Designing an antibody against a cyclic-phosphate processing receiver domain

An aspartate on one of the target's helices presents its negative charge amid aromatic and aliphatic side chains. The target is the Cyclic-phosphate processing Receiver domain-containing protein, and our binder is an antibody Fv. Every structure and binding outcome here is computed, and none is measured at the bench.

Target: MIMGYQLFLDDIRYPSKYYSTEMVLCRSYDEAVKYVEEHGIPEFISFDHDLGDTSDNEKTGYSFAKFLIDYMIDNGISTEFKYNIHSSNPVGADNIDSYLKAGFKYLRENM

Starting design: VH: QVQLQESGPGLVKPSETLSLTCTVSGSLKNVARLHWVRQPPGKGLEGLGVIGLFGETYYNSALMSRVTISKDNSKSQVSLKMSSLTAADTAVYYCARQKSGNRIAVWGQGTTVTVSS VL: DIQMTQSPSSLSASLGDRVTISCSASQGISGDLNWYQQKPDGTVKLLIYYASRLQSGVPSRFSGSGSGTDYTLTISSLQPEDIATYYCQQSDNDVVTFGGGTKLEIK

A model of the two together, with the target as the first chain:
């Protein structure tokens, strides 16, 4: 049995604006982390960067991208997930994309 | 079970550079993030810095001019170098492995460094 | 920078007591708060991560709670092996910051 899901990370927007499929909506870094720890790596993720976190240790979509690669390393997961970045923050989007590409390359070469 | 072992000199002179090594059992390639933490006698724990999966480093801002962390995957080793030592750098030095969720789950036993003439 | 303040700095309690240790952040944090036990021999062990999640192998008498600026570690029934110093910790852009510690002694 294969069980998968698609995750949409955004503090304000809704997945129906971008996608016709049903998606799990996470409104924060914390929600997304908890969901992955309970349900595993989704088969698709759509990232925002700016999540409205006003704390001094601000958590962003980039923070979540780093968490996902760490989670895959820790759990021996080498199956890559597909993703899109729907953020209007170009620096944040580039950071997420570059990190995930580097993480996937690392997994292919070392796992 | 990943295990960590710190090694280096126990006694170092002021103004010199401290060099410590953390040896990781198994493969360092499976360790996403590794920290150096110290504890001066009778005081609390102080984070020095962290090295990530791709060799990226982040340092304690109070110490960043004096601290360098590097890793060698082929030797399964992470190194700490700290320049311009003073007596205030006398401490037990730990290496520690971070796991996902920002948890520092595996700690070395620590190595004592005394800075004294 | 965020300062982590632990209270009390030291605590003496009887076997079987419920013990509570507090950790306060100078500003709100995202729940990325961990608790560690340091035995008298210097050995450090993770107890609680993400404020309330119990690390594998840690006895169930340990629990954590809190959000925002205020966090608590609780030992429901104090045991002799719980003699240690306890530290809270948060991360700021991957560099860790620890509280000042709480030394726990058994009376």
């Amino acid at each position: 049995m294969i069980m998968g899901y698609q995750l949409f990370l955004d503090d304000i927007r809704y997945p129906s604006k971008y996608y016709s499929t049903e998606m799990v909506l996470c409104r924060s870094y914390d929600e997304a982390v908890k969901y992955v720890e309970e349900h595993g790596i989704p088969e698709f993720i759509s990232f925002d960067h700016d999540l409205g976190d006003t704390s001094d240790n601000e958590k962003t979509g980039y923070s979540f991208a780093k968490f996902l690669i760490d989670y895959m390393i820790d759990n021996g997961i080498s199956t890559e997930f597909k993703y899109n970045i729907h953020s209007s923050n170009p620096v944040g989007a580039d950071n997420i994309d570059s990190y995930l590409k580097a993480g996937f390359k690392y997994l292919r070469e070392n796992m | 079970q990943v295990q960590l072992q710190e090694s280096g000199p126990g006694l170092v002179k002021p103004s010199e550079t401290l060099s410590l090594t953390c040896t990781v059992s198994g493969s360092l390639k499976n360790v996403a993030r590794l920290h150096w933490v110290r504890q001066p006698p009778g005081k609390g724990l102080e984070g020095l810095g962290v090295i990530g999966l791709f060799g990226e480093t982040y340092y304690n801002s109070a110490l960043m001019s004096r601290v360098t962390i590097s890793k060698d995957n082929s030797k399964s080793q992470v190194s700490l170098k700290m320049s311009s030592l003073t007596a205030a750098d006398t401490a037990v030095y730990y290496c520690a492995r971070q796991k996902s969720g920002n948890r520092i789950a595996v700690w070395g036993q620590g190595t004592t460094v005394t800075v004294s003439s | 920078d965020i300062q982590m303040t632990q209270s009390p700095s030291s605590l003496s309690a009887s076997l079987g007591d419920r013990v509570t240790i507090s950790c306060s952040a100078s500003q709100g944090i995202s729940g990325d708060l961990n608790w560690y036990q340091q035995k008298p021999d210097g050995t450090v062990k993770l107890l609680i991560y993400y404020a309330s999640r119990l690390q594998s192998g840690v006895p169930s008498r340990f629990s954590g709670s809190g959000s925002g600026t205020d966090y608590t570690l609780t030992i429901s029934s104090l045991q002799p092996e719980d003699i240690a110093t306890y530290y809270c910790q948060q991360s700021d852009n991957d560099v860790v910051t620890f509280g000042g510690g709480t030394k726990l002694e058994i009376k």

H: and L: mark the binder's heavy and light chains, each numbered sequentially, and unprefixed residues belong to the target. Our aspartate is Asp70, initially paired with H:Arg33. Each design is built from and compared with the best so far, the working design.

1. Suppose we are considering ordering H:Val31→Ile: should it bind better or worse? Result: Neither, as predicted binding is about the same. This CDR-H1 valine has no consistent partner, and the longer isoleucine only grazes Ile73. We keep valine.

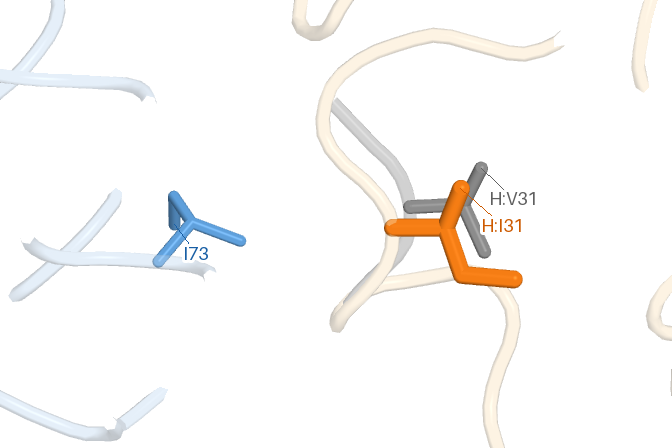
H:Val31→Ile beside Ile73, with the old side chain gray, the new one orange and the target blue. Throughout, dashed lines are the polar contacts of just the one model drawn; the discussion ignores those that don't recur across predictions.

2. Would H:Arg33→Asn/L:Tyr50→Ala outcompete the working design? Result: No, it is predicted to lose badly. Arginine forms a salt bridge with Asp70 and a hydrogen bond to Tyr99, whereas neutral asparagine only hydrogen-bonds to Asp70. Alanine gives up faint contact with Tyr29 and Asp30, and the binder shifts. The lost charge pair plausibly matters, but the mutations are not separated. Neither stays.

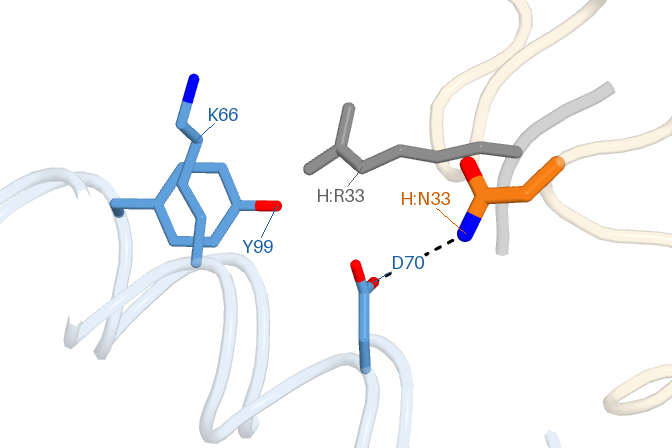
H:Arg33→Asn with Lys66, Asp70 and Tyr99.

3. Is H:Lys99→Met/H:Ser100→Arg predicted to bind more strongly? Result: Yes, it appears stronger. In CDR-H3, methionine rests against Asp74 as lysine does. Arginine preserves serine's contacts with Phe67, Asp70 and Tyr71 and its backbone hydrogen bond to Asp74, while adding salt bridges to Glu37 and Asp74. A long cation seems to suit this acidic, aromatic patch, though credit belongs to the pair. This becomes the working design.

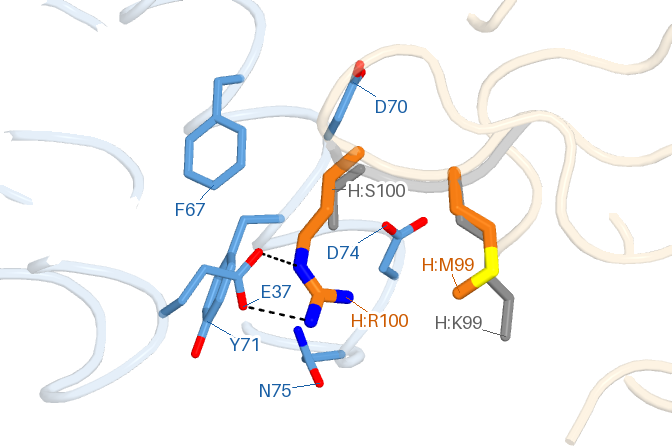
H:Lys99→Met/H:Ser100→Arg with Glu37, Phe67, Asp70, Tyr71 and Asp74.

4. Is binding increased, decreased or unchanged by H:Val31→Ile/L:Ile29→Glu/L:Tyr50→Arg? Result: Decreased, in the prediction. The first two positions remain marginal. In CDR-L2, tyrosine's packing against Tyr29 and Asp30 gives way to arginine's glancing contact with Asp30 and Val33, and nearby L:Arg53 loses its Asp30 salt bridge. That disruption may explain the decline. We keep none of them.

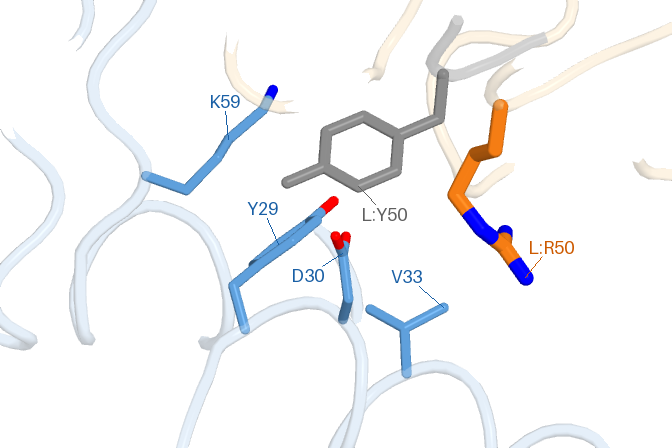
L:Tyr50→Arg with Tyr29, Asp30, Val33 and Lys59.

5. Is H:Leu53→Asp an improvement or a regression? Result: A large predicted regression. The CDR-H2 leucine lies against Ile73 and Tyr106, and with aspartate the binder cannot be placed reliably. Stripping water from a carboxylate to meet this hydrophobic surface is probably costly. Leucine stays.

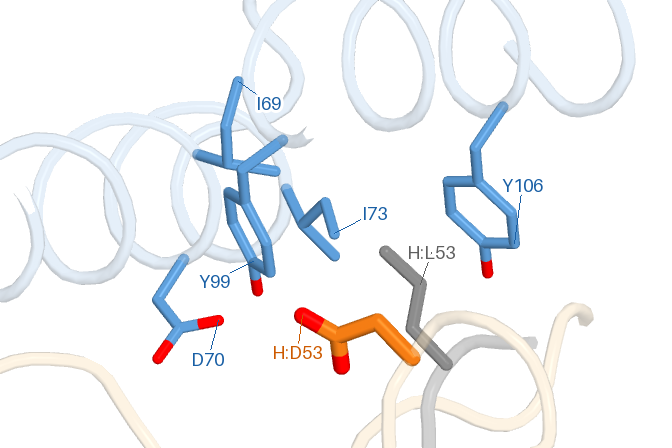
H:Leu53→Asp with Ile69, Asp70, Ile73, Tyr99 and Tyr106.

6. If we order L:Gly28→Val, should we expect better or worse binding? Result: Neither, since computed binding hardly changes. Glycine in CDR-L1 skims Asn57, while valine leans on Ser55. A new contact evidently need not bring an advantage, and we retain glycine.

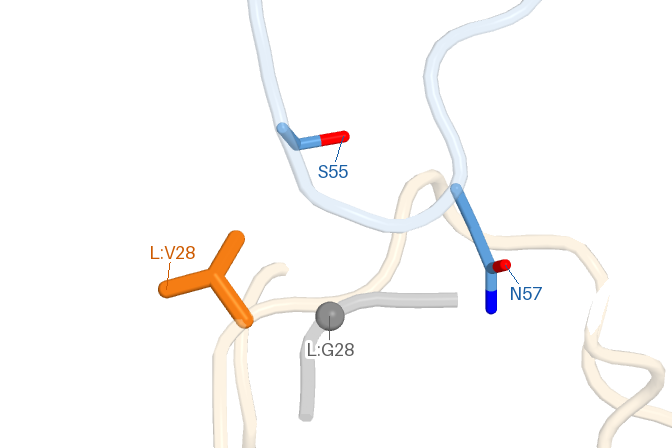
L:Gly28→Val with Ser55 and Asn57.

7. Would H:Arg33→Leu/L:Gly28→Ala/L:Asp32→Glu beat the working design to the target? Result: No, it is expected to fall far behind. No dependable arrangement emerges, so we reason from the old contacts. Leucine cannot reproduce arginine's bonds to Asp70 and Tyr99, glutamate lengthens the side chain paired with Lys59, and glycine has little contact to lose. Removing arginine is a likely but unisolated cause. We discard the set.

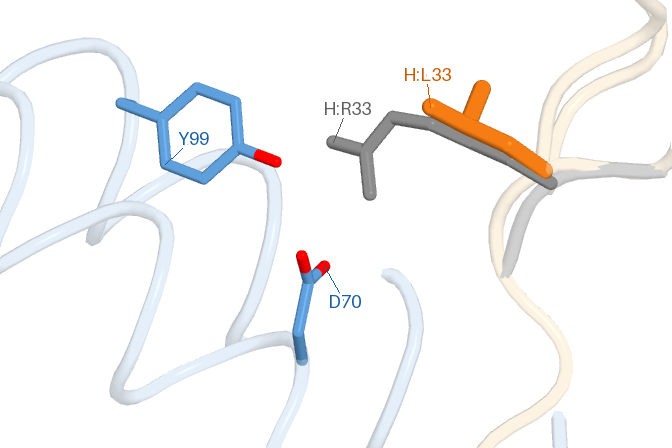
H:Arg33→Leu laid onto the earlier design's pose, with Asp70 and Tyr99.

8. Is H:Gly101→Trp predicted to tighten binding? Result: No, binding appears far weaker. This CDR-H3 glycine sits just within reach of Tyr29 and Phe67, and the variant has no trustworthy placement. Perhaps the large, rigid indole exceeds the available space. We leave it out.

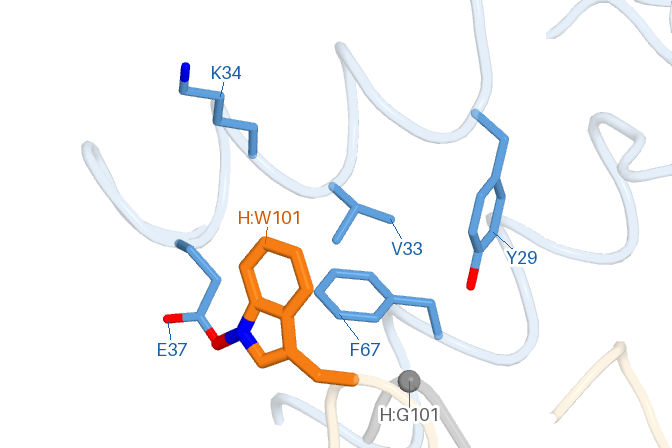
H:Gly101→Trp with Tyr29, Val33, Lys34, Glu37 and Phe67.

9. How would you classify binding after H:Lys29→Thr/H:Val31→Ile/L:Gly28→His? Result: Sharply decreased, as modelled. Lysine lies along Asn110 and hydrogen-bonds through its backbone to Tyr106, while the other two positions scarcely meet the target. The new complex is too uncertain for its contacts to identify a cause. The working design stands.

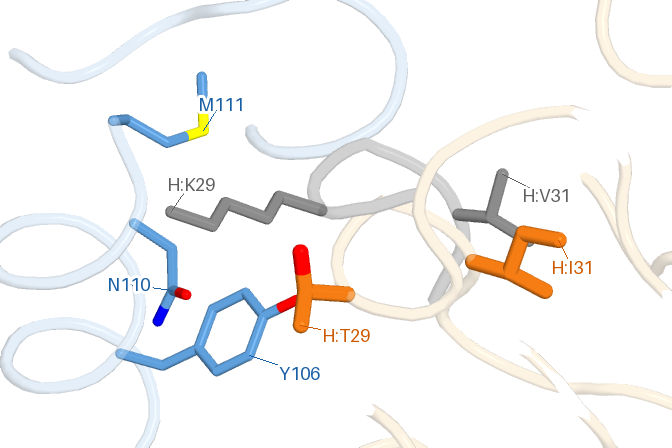
H:Lys29→Thr/H:Val31→Ile with Tyr106, Asn110 and Met111.

10. Does L:Arg53→Leu move binding forward or back? Result: A long way back, by prediction. This CDR-L2 arginine holds Asp30 through a salt bridge and a hydrogen bond to its backbone, whereas leucine finds no lasting contact. L:Tyr50 gains a hydrogen bond to Asp30, apparently too little compensation. Arginine stays.

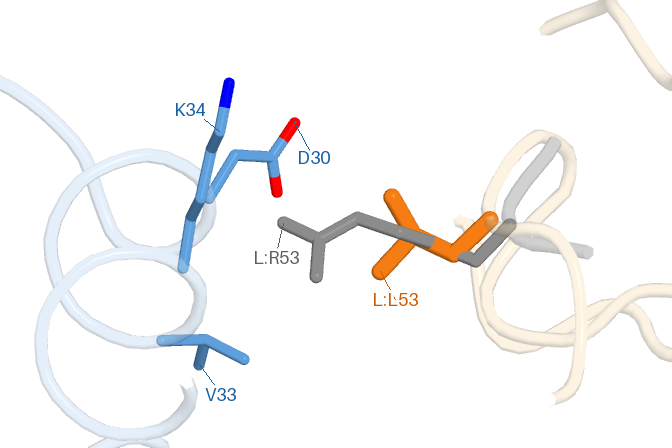
L:Arg53→Leu with Asp30, Val33 and Lys34.

11. Before ordering L:Tyr50→Asp, would you expect better or worse binding? Result: Much worse, with a steep predicted drop. The ring that covers Tyr29 and Asp30 is gone, and no convincing binding mode remains. Lost packing and repulsion from Asp30 could both contribute. We keep tyrosine.

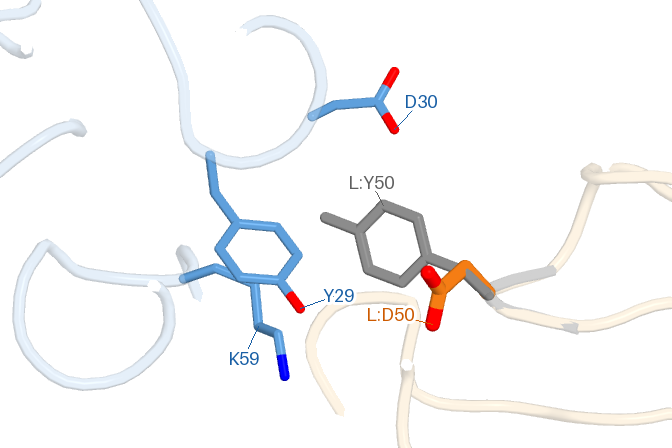
L:Tyr50→Asp laid onto the earlier design's pose, with Tyr29, Asp30 and Lys59.

12. Would H:Asn30→Arg outcompete the working design? Result: Yes, it is predicted to win. Both side chains rest against Met111, so local contacts do not explain the gain. Elsewhere, L:Ile2 meets Asp56, and the backbones of L:Gly28 and L:Ser30 gain hydrogen bonds to Asp56 and Ser55 respectively, suggesting a subtle reseating. The mutation joins the working design.

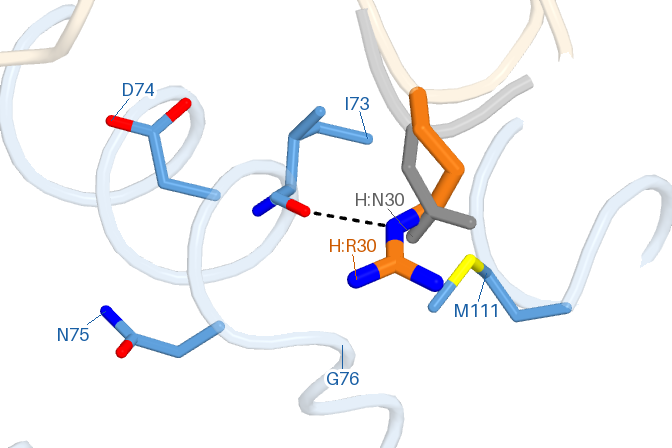
H:Asn30→Arg with Ile73, Asp74, Gly76 and Met111.

13. Is stronger binding predicted for H:Ala32→Val/H:Phe54→Arg? Result: No, it looks much weaker. Alanine only brushes Asp70 and Ile73, but phenylalanine nestles against Tyr99, Ala102, Gly103 and Tyr106. The variant's position is unresolved. A charge probably suits that nonpolar patch poorly, although crowding by valine is also possible. Neither is kept.

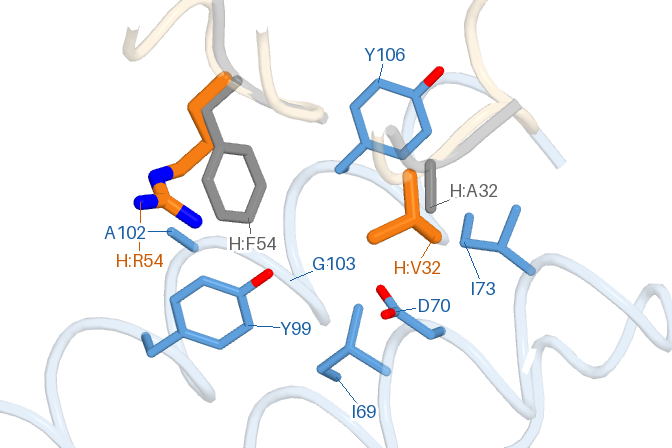
H:Ala32→Val/H:Phe54→Arg laid onto the earlier design's pose, with Asp70, Ile73, Tyr99, Ala102, Gly103 and Tyr106.

14. Does H:Arg100→Phe/L:Ser30→Tyr/L:Tyr50→Thr raise binding, lower it or leave it unchanged? Result: It greatly lowers predicted binding. Phenylalanine preserves arginine's packing but forfeits the salt bridges to Glu37 and Asp74. The new tyrosine, like serine, contacts Ser55 and Asn57. Threonine loses Tyr29 and hardly reaches Asp30, while L:Arg53 switches from Asp30 to Glu37. Lost charge and lost CDR-L2 packing may share the blame. None carries forward.

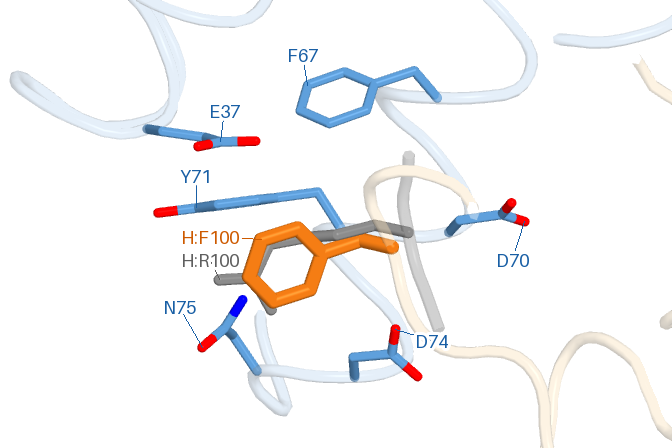
H:Arg100→Phe with Glu37, Phe67, Asp70, Tyr71 and Asp74.

15. Is H:Arg33→Ile an advance or a setback? Result: A major predicted setback. Isoleucine can supply neither the Asp70 salt bridge nor the Tyr99 hydrogen bond, and the complex becomes uncertain. This mutation isolates the position and, together with the asparagine and leucine designs, suggests a need for arginine's reach and charge. Arginine stays.

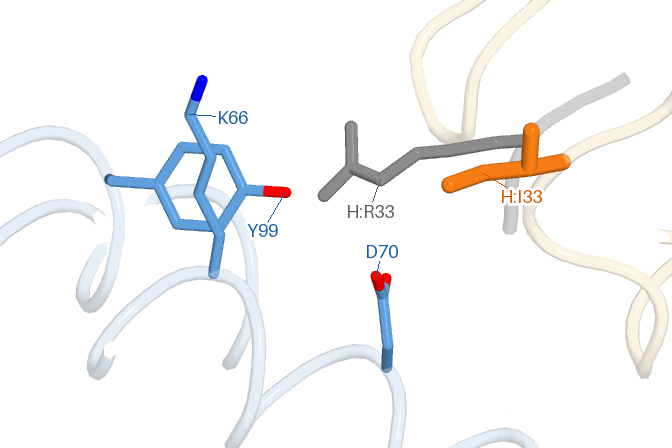
H:Arg33→Ile with Lys66, Asp70 and Tyr99.

16. Would ordering H:Phe54→Leu/H:Arg97→Lys/L:Gln27→Arg buy us a better or worse binder? Result: A worse one, as computed binding drops. Leucine reduces phenylalanine's broad contact to a light touch on Tyr106, and lysine loses arginine's Asp74 salt bridge. The light-chain mutation trades faint contact with Asp56 for faint contact with Asn57. Even conservative replacements can shed contacts, though their costs are not separated here. We keep none.

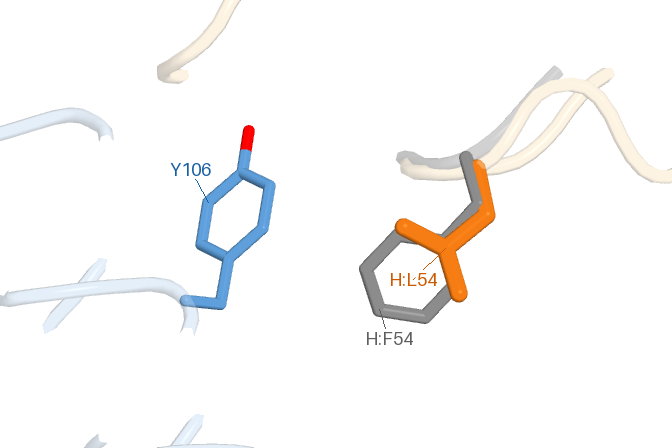
H:Phe54→Leu beside Tyr106, with the old binder laid onto the new pose.

17. Could H:Gly101→Leu/H:Asn102→Gly/L:Ser30→Ala outcompete the working design? Result: Yes, it is expected to. Leucine packs against Tyr29, Val33 and Phe67, where glycine offers almost nothing, so it plausibly fills space that tryptophan cannot fit. Neither H:Asn102 nor its replacement holds the target. Alanine exchanges hydrogen bonds to Ser55 and Asn57 for contact with Lys59. H:Arg30 gains a hydrogen bond to the Asp74 backbone, while the links from H:Arg33 to Tyr99, H:Arg97 to Asp74 and H:Arg100 to Glu37 lapse. All three mutations carry forward and share the credit.

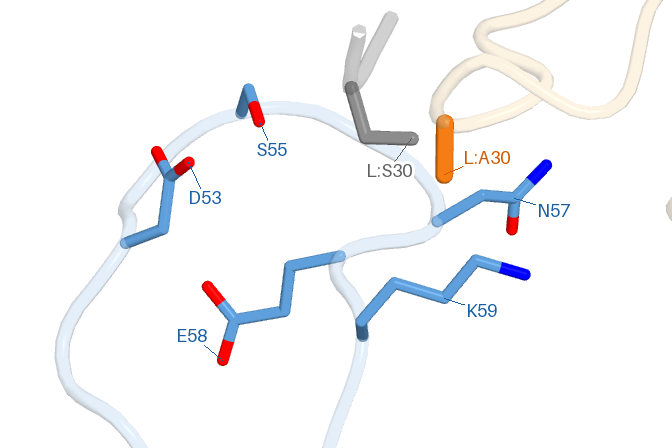
L:Ser30→Ala with Ser55, Asn57 and Lys59.

The best design overall carries H:Asn30→Arg/H:Lys99→Met/H:Ser100→Arg/H:Gly101→Leu/H:Asn102→Gly/L:Ser30→Ala. It is predicted to bind far better than the starting design, with a confidently modelled interface.

Final design: VH: QVQLQESGPGLVKPSETLSLTCTVSGSLKRVARLHWVRQPPGKGLEGLGVIGLFGETYYNSALMSRVTISKDNSKSQVSLKMSSLTAADTAVYYCARQMRLGRIAVWGQGTTVTVSS VL: DIQMTQSPSSLSASLGDRVTISCSASQGIAGDLNWYQQKPDGTVKLLIYYASRLQSGVPSRFSGSGSGTDYTLTISSLQPEDIATYYCQQSDNDVVTFGGGTKLEIK

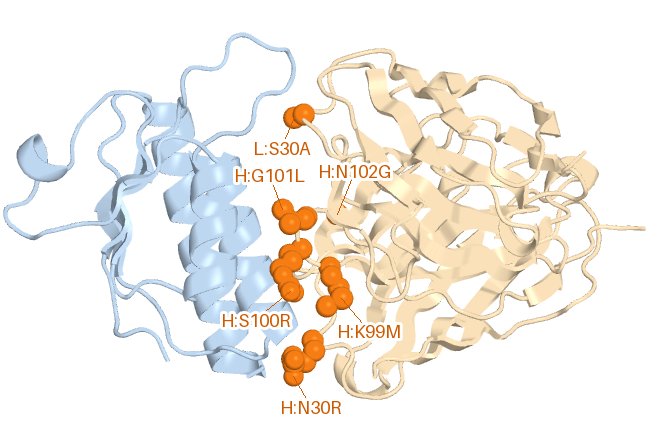
The final complex, with the target pale blue, the binder pale orange and side chains that differ from the start as orange spheres.

What, then, does this target want? The predictions favor arginines facing its acidic helices: H:Arg33 at Asp70, H:Arg100 at Asp74, and L:Arg53 at Asp30 or Glu37. They also favor H:Arg30 near Met111, for less clear reasons. The surfaces alongside call for aliphatic or aromatic side chains: H:Leu53 against Ile73 and Tyr106, H:Phe54 over Ala102 and Gly103, H:Leu101 among Tyr29, Val33 and Phe67, and L:Tyr50 beside Asp30. Support for H:Phe54, H:Arg100 and H:Leu101 comes only from combined mutations.

The predictions discourage neutral replacements for H:Arg33 or L:Arg53, aspartate in place of H:Leu53 or L:Tyr50, and tryptophan at H:101. Modest extra bulk at the peripheral H:Val31 or L:Gly28 brings no expected benefit.